User: The target is catechol-2,3-dioxygenase from Paenibacillus aquistagni, and the binder is a nanobody. Where do they meet?

Target sequence: MLKIQHVHLLTDHLAKLEEFYGTQFGLPIVERQSQSFTVKAGRSYLTFSSTHISGDNPYYHFAFDIPSNKIKDAKSWLQSKAISLNVLPNHSVEFVSSSWNSTSIYFYDPAGNIVELIARHDLRNERDTSFNANHLLSISELGIVVPDVVGVTERLTRELSIQVYKGSVTENFAALGSVEGLLIFSEYDRVWLGSNKPARYFKTEVQLEGVRTGSYTISDLPYFLVCR

Starting nanobody: QVQLVESGGGLVQAGGSLRLSCAASGYNVSKGHMGWFRQAPGKEREGVAAMLSGDGDTLYADSVKGRFTISRDKGKNTVYLQMDSLKPEDTATYYCAAVGVGAKPFGFSHWGQGTQVTVSS

Structure prediction before any mutation:
């Protein structure tokens, strides 16, 4: 089954992100350099590197999965750290998906990334200990913006043996992978769920596992996908 | 410029049905988050239903679940609210709204003019 091993993103807020993920969240910092840092989120790694382009202001959507019984505890944990949750149009902070059998909460980090915590109720990963950084079990989703969602879906399902998740494919949205890790393909300009922010092209590198070994690029776009 | 134009309001007896339409221009209803809100005289405006970008996931206020259905037609760039089993307490001005791109805080920033729905007993 597809799993997301390592995600490498750009930021123009490196120091603030290091404090946010390393100190405030308490994720272990496993590598630190003058222009990058890497944190461990369960079985996944997340690296941010400084952009060299002034005013670029890169931002992304990604999700961490949490124990399937921990959505309420995760909300309290974020509140205890003074992190405001994005409020959905029905005045709830929880997005419940019957089709994916999941519950999600959304917030912005200091760089304006759209961060999601997702409890996947199809997983048997319950915990009975108090919620903490060790309950960020992996990177569960990574958003990738493309001009042709259907075309990319057809290529990736064939070339990398990546499956469409629960039939989730439309002209502007596709979810490829497994309940343990999804690539979320979005058309340019689609507003990311749980946010006001439109999907935009920004440099993205991802290491995948559990599928066909190889590498993949998408035409002129600054994306590098490596499958182990 | 974003423009949202509602239609389909009117007078209906309790137990009846109405279908509201919201024609959008300058905003792609399938790429953004769309919603229906209502406001009765002397009351605060409240969210009724929303249709989110992508898969078209929907959200409903508890007071209308099972009676109201939000939908969209991408070809017409239009969002609908089907209102069944109407009650006098559903009487309100109904507004179509869209989430503003890049706006802070998160929220609806584009609004239609409203259409009146009156449910008589």
């Amino acid at each position: 089954m597809l799993k997301i091993q390592h995600v490498h993103l750009l930021t123009d807020h490196l120091a603030k992100l290091e404090e946010f993920y390393g100190t405030q969240f308490g994720l272990p910092i496993v590598e630190r350099q003058s222009q990058s840092f890497t944190v461990k989120a369960g079985r996944s790694y997340l690296t941010f590197s400084s952009t060299h382009i002034s005013g670029d202001n890169p931002y992304y959507h990604f999700a961490f999965d949490i124990p399937s019984n921990k959505i309420k505890d995760a909300k309290s944990w974020l509140q205890s750290k003074a992190i405001s949750l994005n409020v959905l149009p029905n005045h709830s902070v929880e997005f419940v998906s019957s089709s994916w059998n999941s519950t999600s909460i959304y917030f912005y980090d200091p760089a304006g990334n759209i961060v999601e915590l997702i409890a996947r109720h199809d997983l048997r990963n319950e915990r009975d200990t108090s919620f903490n950084a060790n309950h960020l079990l992996s990177i569960s989703e990574l958003g990738i913006v493309v001009p042709d969602v259907v075309g990319v879906t057809e290529r990736l399902t064939r070339e990398l043996s990546i499956q469409v998740y629960k039939g989730s494919v439309t002209e502007n949205f596709a979810a490829l992978g497994s309940v343990e890790g999804l690539l979320i393909f979005s058309e340019y300009d689609r507003v990311w769920l749980g946010s006001n922010k439109p999907a935009r092209y920004f440099k993205t590198e991802v290491q995948l596992e559990g599928v066909r070994t190889g590498s993949y690029t998408i035409s002129d776009l600054p994306y590098f996908l490596v499958c182990r | 410029q974003v423009q949202l134009v509602e239609s389909g309001g009117g007078l209906v007896q309790a137990g009846g049905s109405l279908r509201l339409s919201c024609a959008a221009s300058g905003y792609n209803v399938s790429k953004g988050h769309m919603g229906w809100f209502r406001q009765a005289p002397g009351k605060e405006r409240e969210g009724v239903a929303a249709m989110l970008s992508g898969d078209g996931d929907t959200l409903y206020a508890d007071s209308v679940k099972g009676r109201f259905t939000i939908s969209r037609d991408k070809g017409k760039n239009t969002v609908y609210l089907q209102m069944d089993s109407l009650k006098p307490e559903d009487t309100a001005t109904y507004y179509c709204a869209a989430v503003g791109v890049g706006a802070k805080p998160f929220g609806f920033s584009h609004w239609g003019q409203g259409t009146q729905v009156t449910v008589s007993s």

Model: The site is mostly loops, including target residues N86 to N90 and Y188 to N196, with strand residues such as F95 alongside. Every structure here is predicted, and every outcome is computed from those models rather than measured. Numbering is sequential along each chain, not an antibody scheme. Each mutant is compared with the template, the best design so far.

User: What does D to L at position 57 do?

Model: It is predicted to be beneficial, and this mutant becomes the template. In CDR2, both side chains rest against target F95, but leucine probably suits that aromatic ring better than a charged carboxylate does.

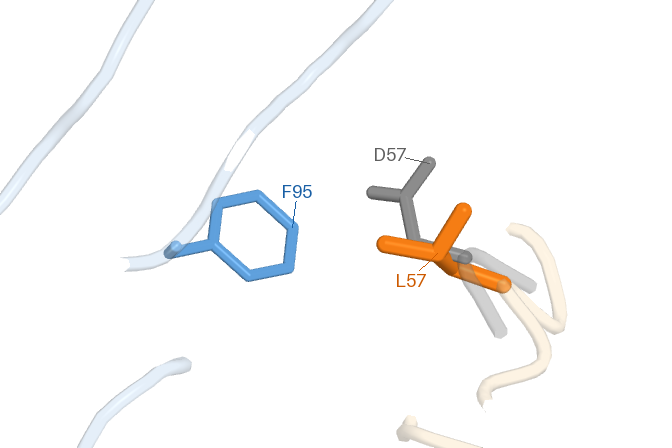
D to L at position 57 near target F95, with the old side chain gray, the new one orange and target residues blue. Each close-up shows one of several predicted models, with close polar atoms joined by dashes; the discussion ignores those that don't recur across predictions.

User: And V to I at position 101 with K to E at position 104?

Model: The pair is expected to hurt, so the template stays. In CDR3, I101 keeps target P198 and adds V191, while the backbone of E104 hydrogen-bonds to target N196. However, binder K31 loses its salt bridge to target E187, and binder H33 trades target V191 and W192 for P89. Those CDR1 losses may outweigh the gains.

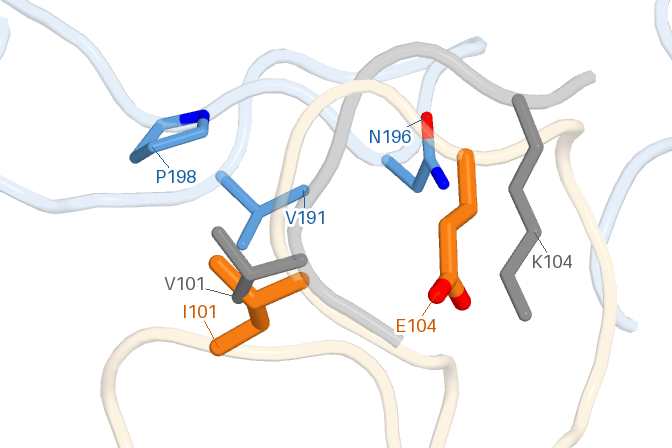
V to I at position 101 and K to E at position 104, with target V191, N196 and P198.

User: What about F to D at position 106?

Model: This is predicted to be strongly deleterious. The CDR3 phenylalanine lies against target N86, V87, G194 and S195, whereas the mutant cannot be placed reliably. Burying a charge where the ring sits is probably costly.

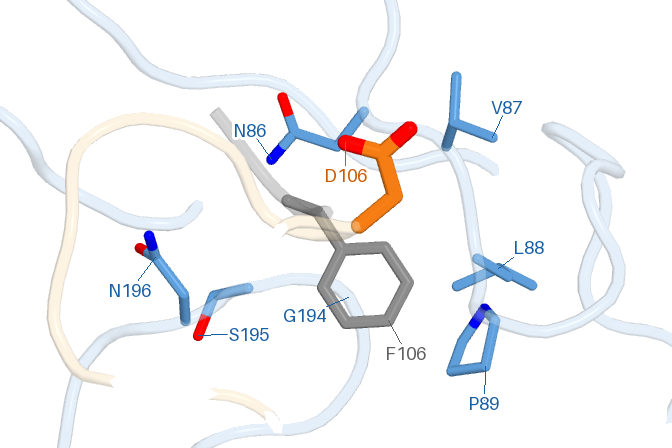
F to D at position 106, with target N86 to P89 and G194 to N196.

User: How does F to Y at position 108 fare?

Model: It is expected to hurt. Binder F108, in CDR3, leans on target P89. The added hydroxyl may be hard to accommodate, though the mutant's pose is too uncertain to show this.

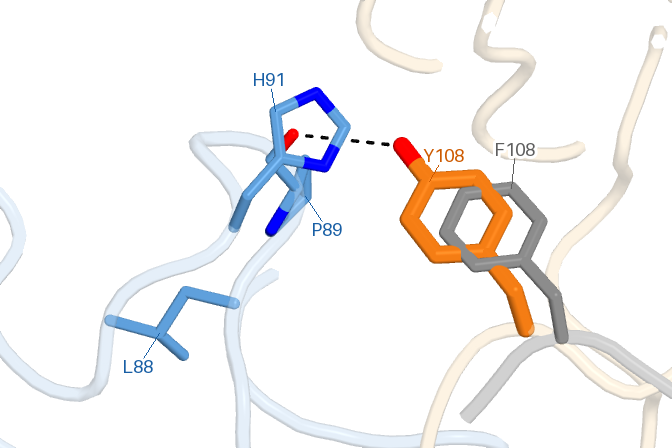
F to Y at position 108, with target L88, P89 and H91.

User: And G to S at position 102?

Model: The prediction is strongly deleterious. The template's G102 forms a backbone-to-backbone hydrogen bond with target N196, and serine leaves no dependable pose. CDR3 may need glycine's small size or backbone freedom here.

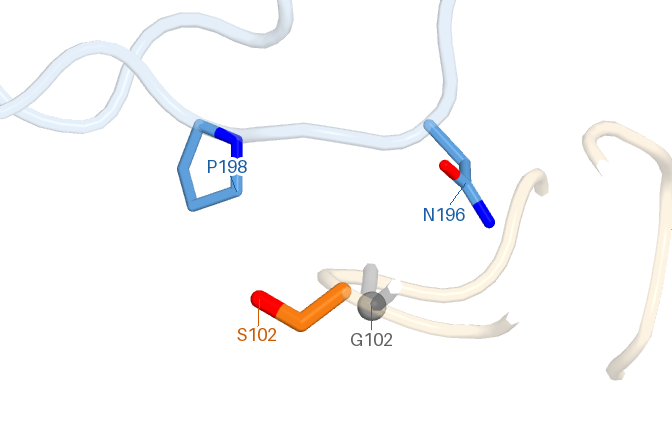
G to S at position 102, with target N196 and P198.

User: What about V to F at position 101 with G to A at position 102?

Model: Together they are expected to hurt badly. The original residues meet target P198 and N196 respectively, while the new contacts are uncertain. Losing glycine would fit the serine result, but the bulky phenylalanine could also contribute.

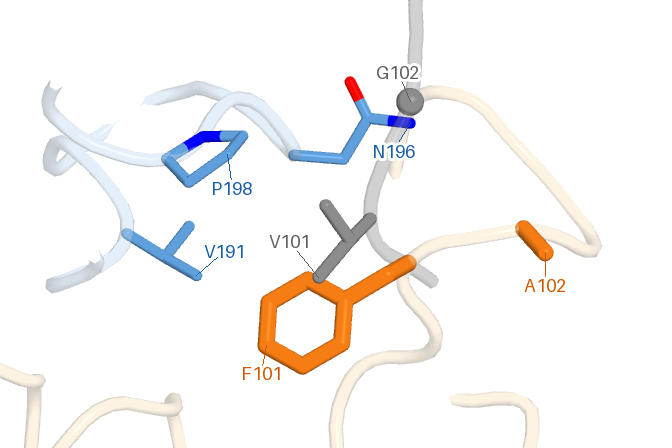
V to F at position 101 and G to A at position 102, with target V191, N196 and P198.

User: And G to P at position 32 with V to Y at position 101?

Model: This mutant is predicted to be strongly deleterious. Binder G32, in CDR1, only grazes target V191, and binder V101 sits against target P198. Proline could strain its loop or tyrosine could crowd the interface, but no trustworthy pose emerges to tell.

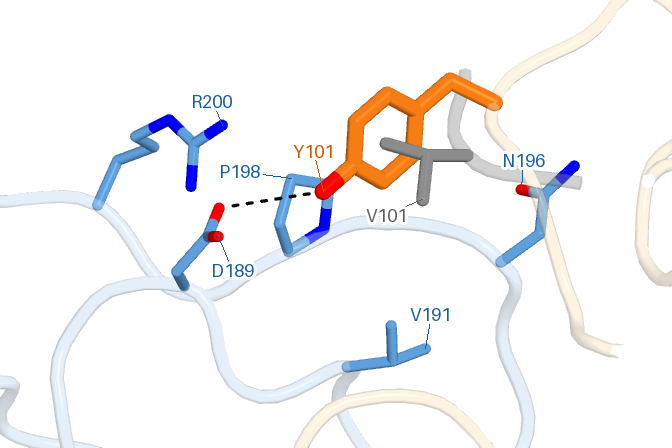
V to Y at position 101, with target D189, V191, N196, P198 and R200.

User: What does F to N at position 106 do?

Model: It is expected to hurt. Asparagine hydrogen-bonds to the backbone of target V87 and touches L88, but gives up the ring's contacts with N86, G194 and S195. A new hydrogen bond apparently cannot replace that broad nonpolar surface.

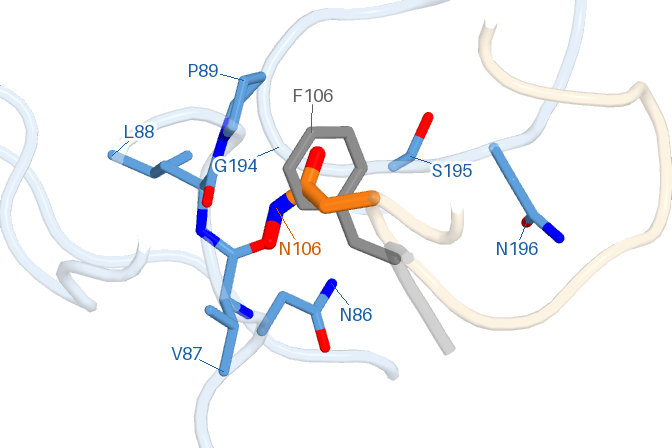
F to N at position 106, with target N86 to P89 and G194 to N196.

User: How about H to F at position 33 with G to H at position 107?

Model: A strongly deleterious effect is predicted. Binder H33 nestles against target V191 and L193 and hydrogen-bonds to the W192 backbone, which a phenyl ring cannot do. Binder G107 has no lasting target contact, though added bulk might disturb CDR3. The mutant's placement is unreliable, and either mutation could be responsible.

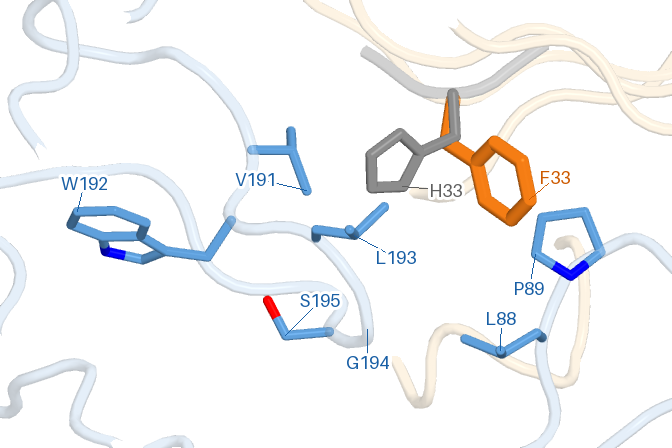
H to F at position 33, laid onto the template's pose, with target L88, P89 and V191 to S195.

User: And D to G at position 55 with V to P at position 99?

Model: The pair is expected to help, and it becomes the template. Binder D55 only brushes target T170, and glycine makes no consistent contact. Proline keeps valine's contact with target N196. Elsewhere, binder S53 gains hydrogen bonds to target R190 and L193, and binder L57 reaches L193. Binder K31 loses its salt bridge, and H33 lets go of target W192 and L193. A looser CDR2 or a stiffer CDR3 may reseat the nanobody, but neither mutation is isolated.

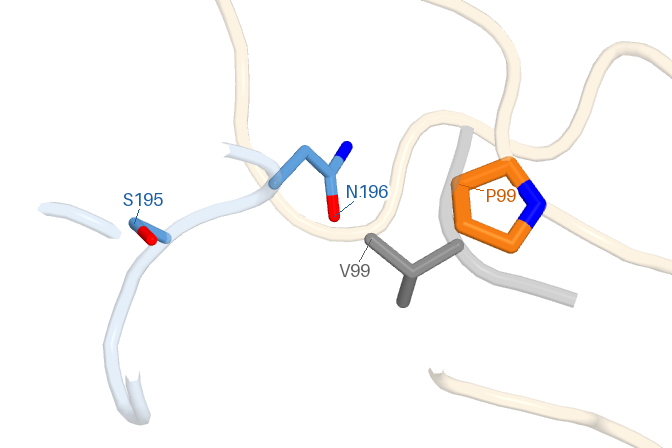
V to P at position 99, with target S195 and N196.

User: What does H to R at position 33 do?

Model: It is predicted to be strongly deleterious. The histidine now touches target V191 and hydrogen-bonds to the S195 backbone. Arginine yields no credible pose, perhaps because it is too long, or its charge too exposed to nonpolar neighbors.

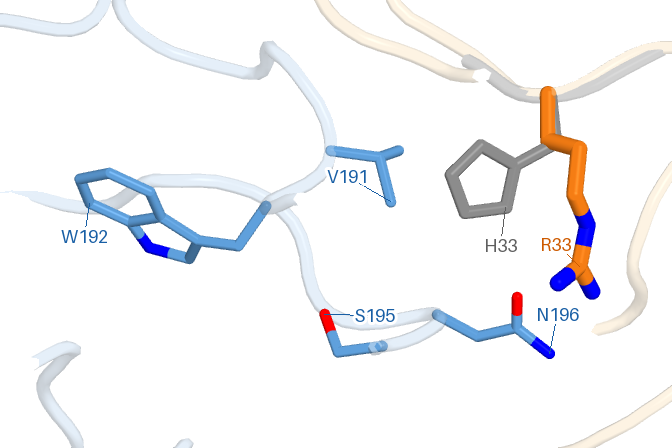
H to R at position 33, laid onto the template's pose, with target V191, W192, S195 and N196.

User: And L to D at position 57 with S to A at position 109?

Model: These are expected to hurt considerably. Binder residue 57 shifts from target L193 to F95, and binder S53 loses its hydrogen bond to L193. Position 109 makes no regular contact either way. The earlier leucine result points to aspartate as the cause, though alanine may contribute.

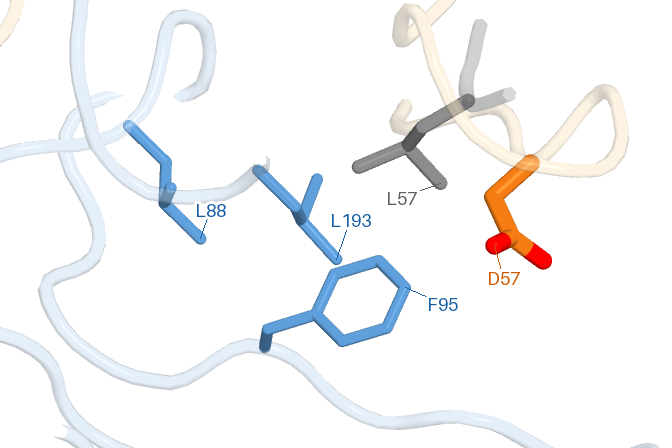
L to D at position 57, with target L88, F95 and L193.

User: What about F to M at position 106?

Model: Methionine is predicted to be beneficial, and this mutant becomes the template. It keeps the ring's contacts with target V87, L88, F95 and G194 and adds S195, while the P89 contact and a backbone hydrogen bond to N196 disappear. Binder G54 also gains a backbone hydrogen bond to target N172. A flexible hydrophobic chain may fit between these target loops better than a rigid ring.

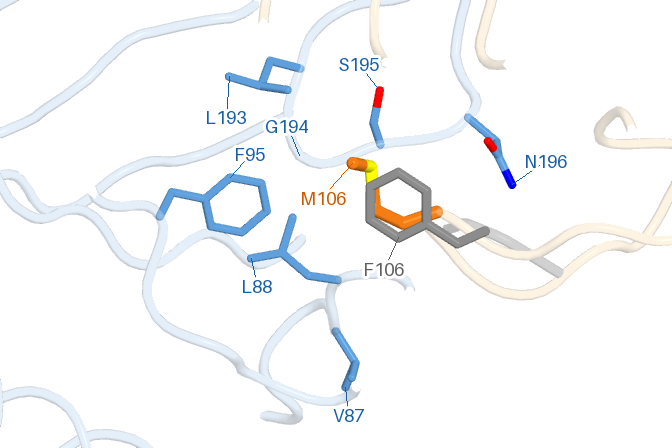
F to M at position 106, with target V87, L88, F95 and L193 to N196.

User: And G to K at position 100 with K to E at position 104?

Model: The combination is expected to hurt, so the template stays. Binder K100 merely skims target N196. Position 104 loses its backbone hydrogen bond to N196 and only grazes target Y108, which seems a poor exchange.

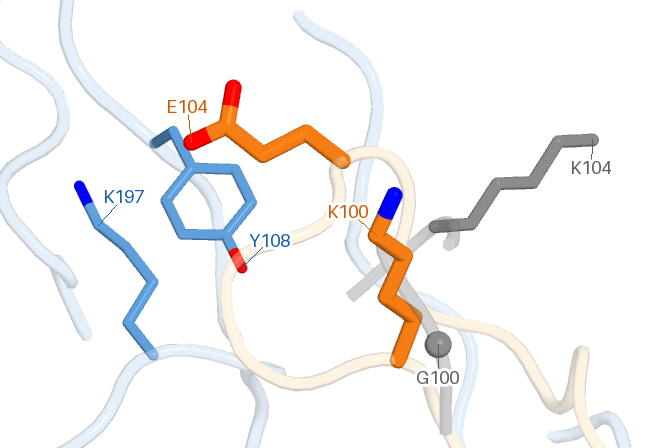
G to K at position 100 and K to E at position 104, with the template laid onto the new pose, near target Y108 and K197.

User: How does F to Y at position 108 fare on this template?

Model: Here it is predicted to be strongly deleterious. Tyrosine still meets target P89, but binder S53 no longer packs against target L193, binder G54 loses target N172, and binder M106 loses target F95. The hydroxyl may nudge the wider interface out of position.

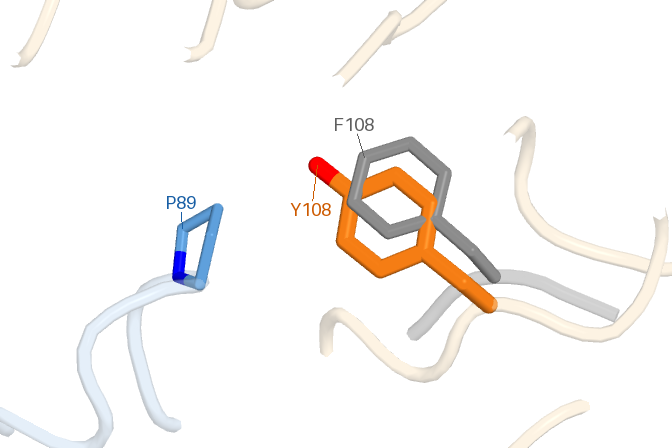
F to Y at position 108, with target P89.

User: And K to E at position 104 alone?

Model: It is expected to hurt. The backbone hydrogen bond to target N196 fades to a glancing contact. Since glutamate has the same backbone, the charge reversal presumably acts indirectly, though the contacts do not show how.

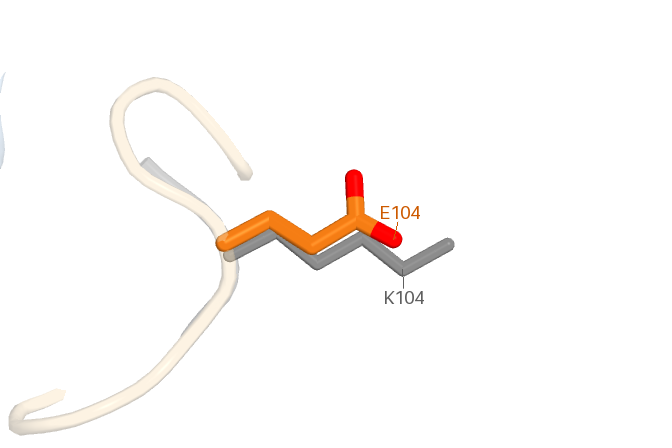
K to E at position 104, with no target residue close enough to be drawn.

User: Which design is best overall?

Model: It carries D to G at position 55, D to L at position 57, V to P at position 99 and F to M at position 106. Together these are predicted to be strongly beneficial relative to the start, with moderate confidence in the modelled interface.

Final nanobody: QVQLVESGGGLVQAGGSLRLSCAASGYNVSKGHMGWFRQAPGKEREGVAAMLSGGGLTLYADSVKGRFTISRDKGKNTVYLQMDSLKPEDTATYYCAAPGVGAKPMGFSHWGQGTQVTVSS

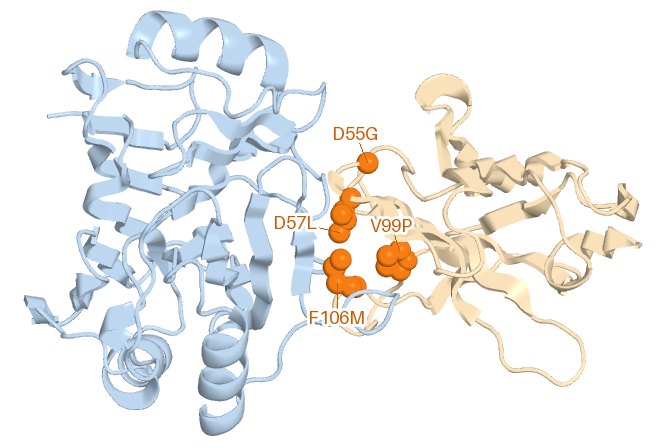
The whole final complex, with the target pale blue, the binder pale orange and side chains that differ from the start as orange spheres.

User: What does this target want from a binder?

Model: The predictions favor hydrophobic side chains on its nonpolar patches: leucine at binder position 57 against target L193, methionine at 106 against target V87, L88 and F95, and phenylalanine at 108 against target P89. Around these, binder K31, H33 and S53 hydrogen-bond to the backbone of the target's Y188 to N196 loop, while the CDR3 backbone engages target N196. They also favor keeping glycine at binder position 102 and lysine at 104, and taking G55 and P99 as a pair.

The mutations they disfavor individually are aspartate or asparagine at 106, tyrosine at 108, arginine at 33, serine at 102 and glutamate at 104, and aspartate at 57 is also expected to hurt. Larger residues at 101 look unfavorable too, but they appear only alongside other mutations, so that lesson is less certain.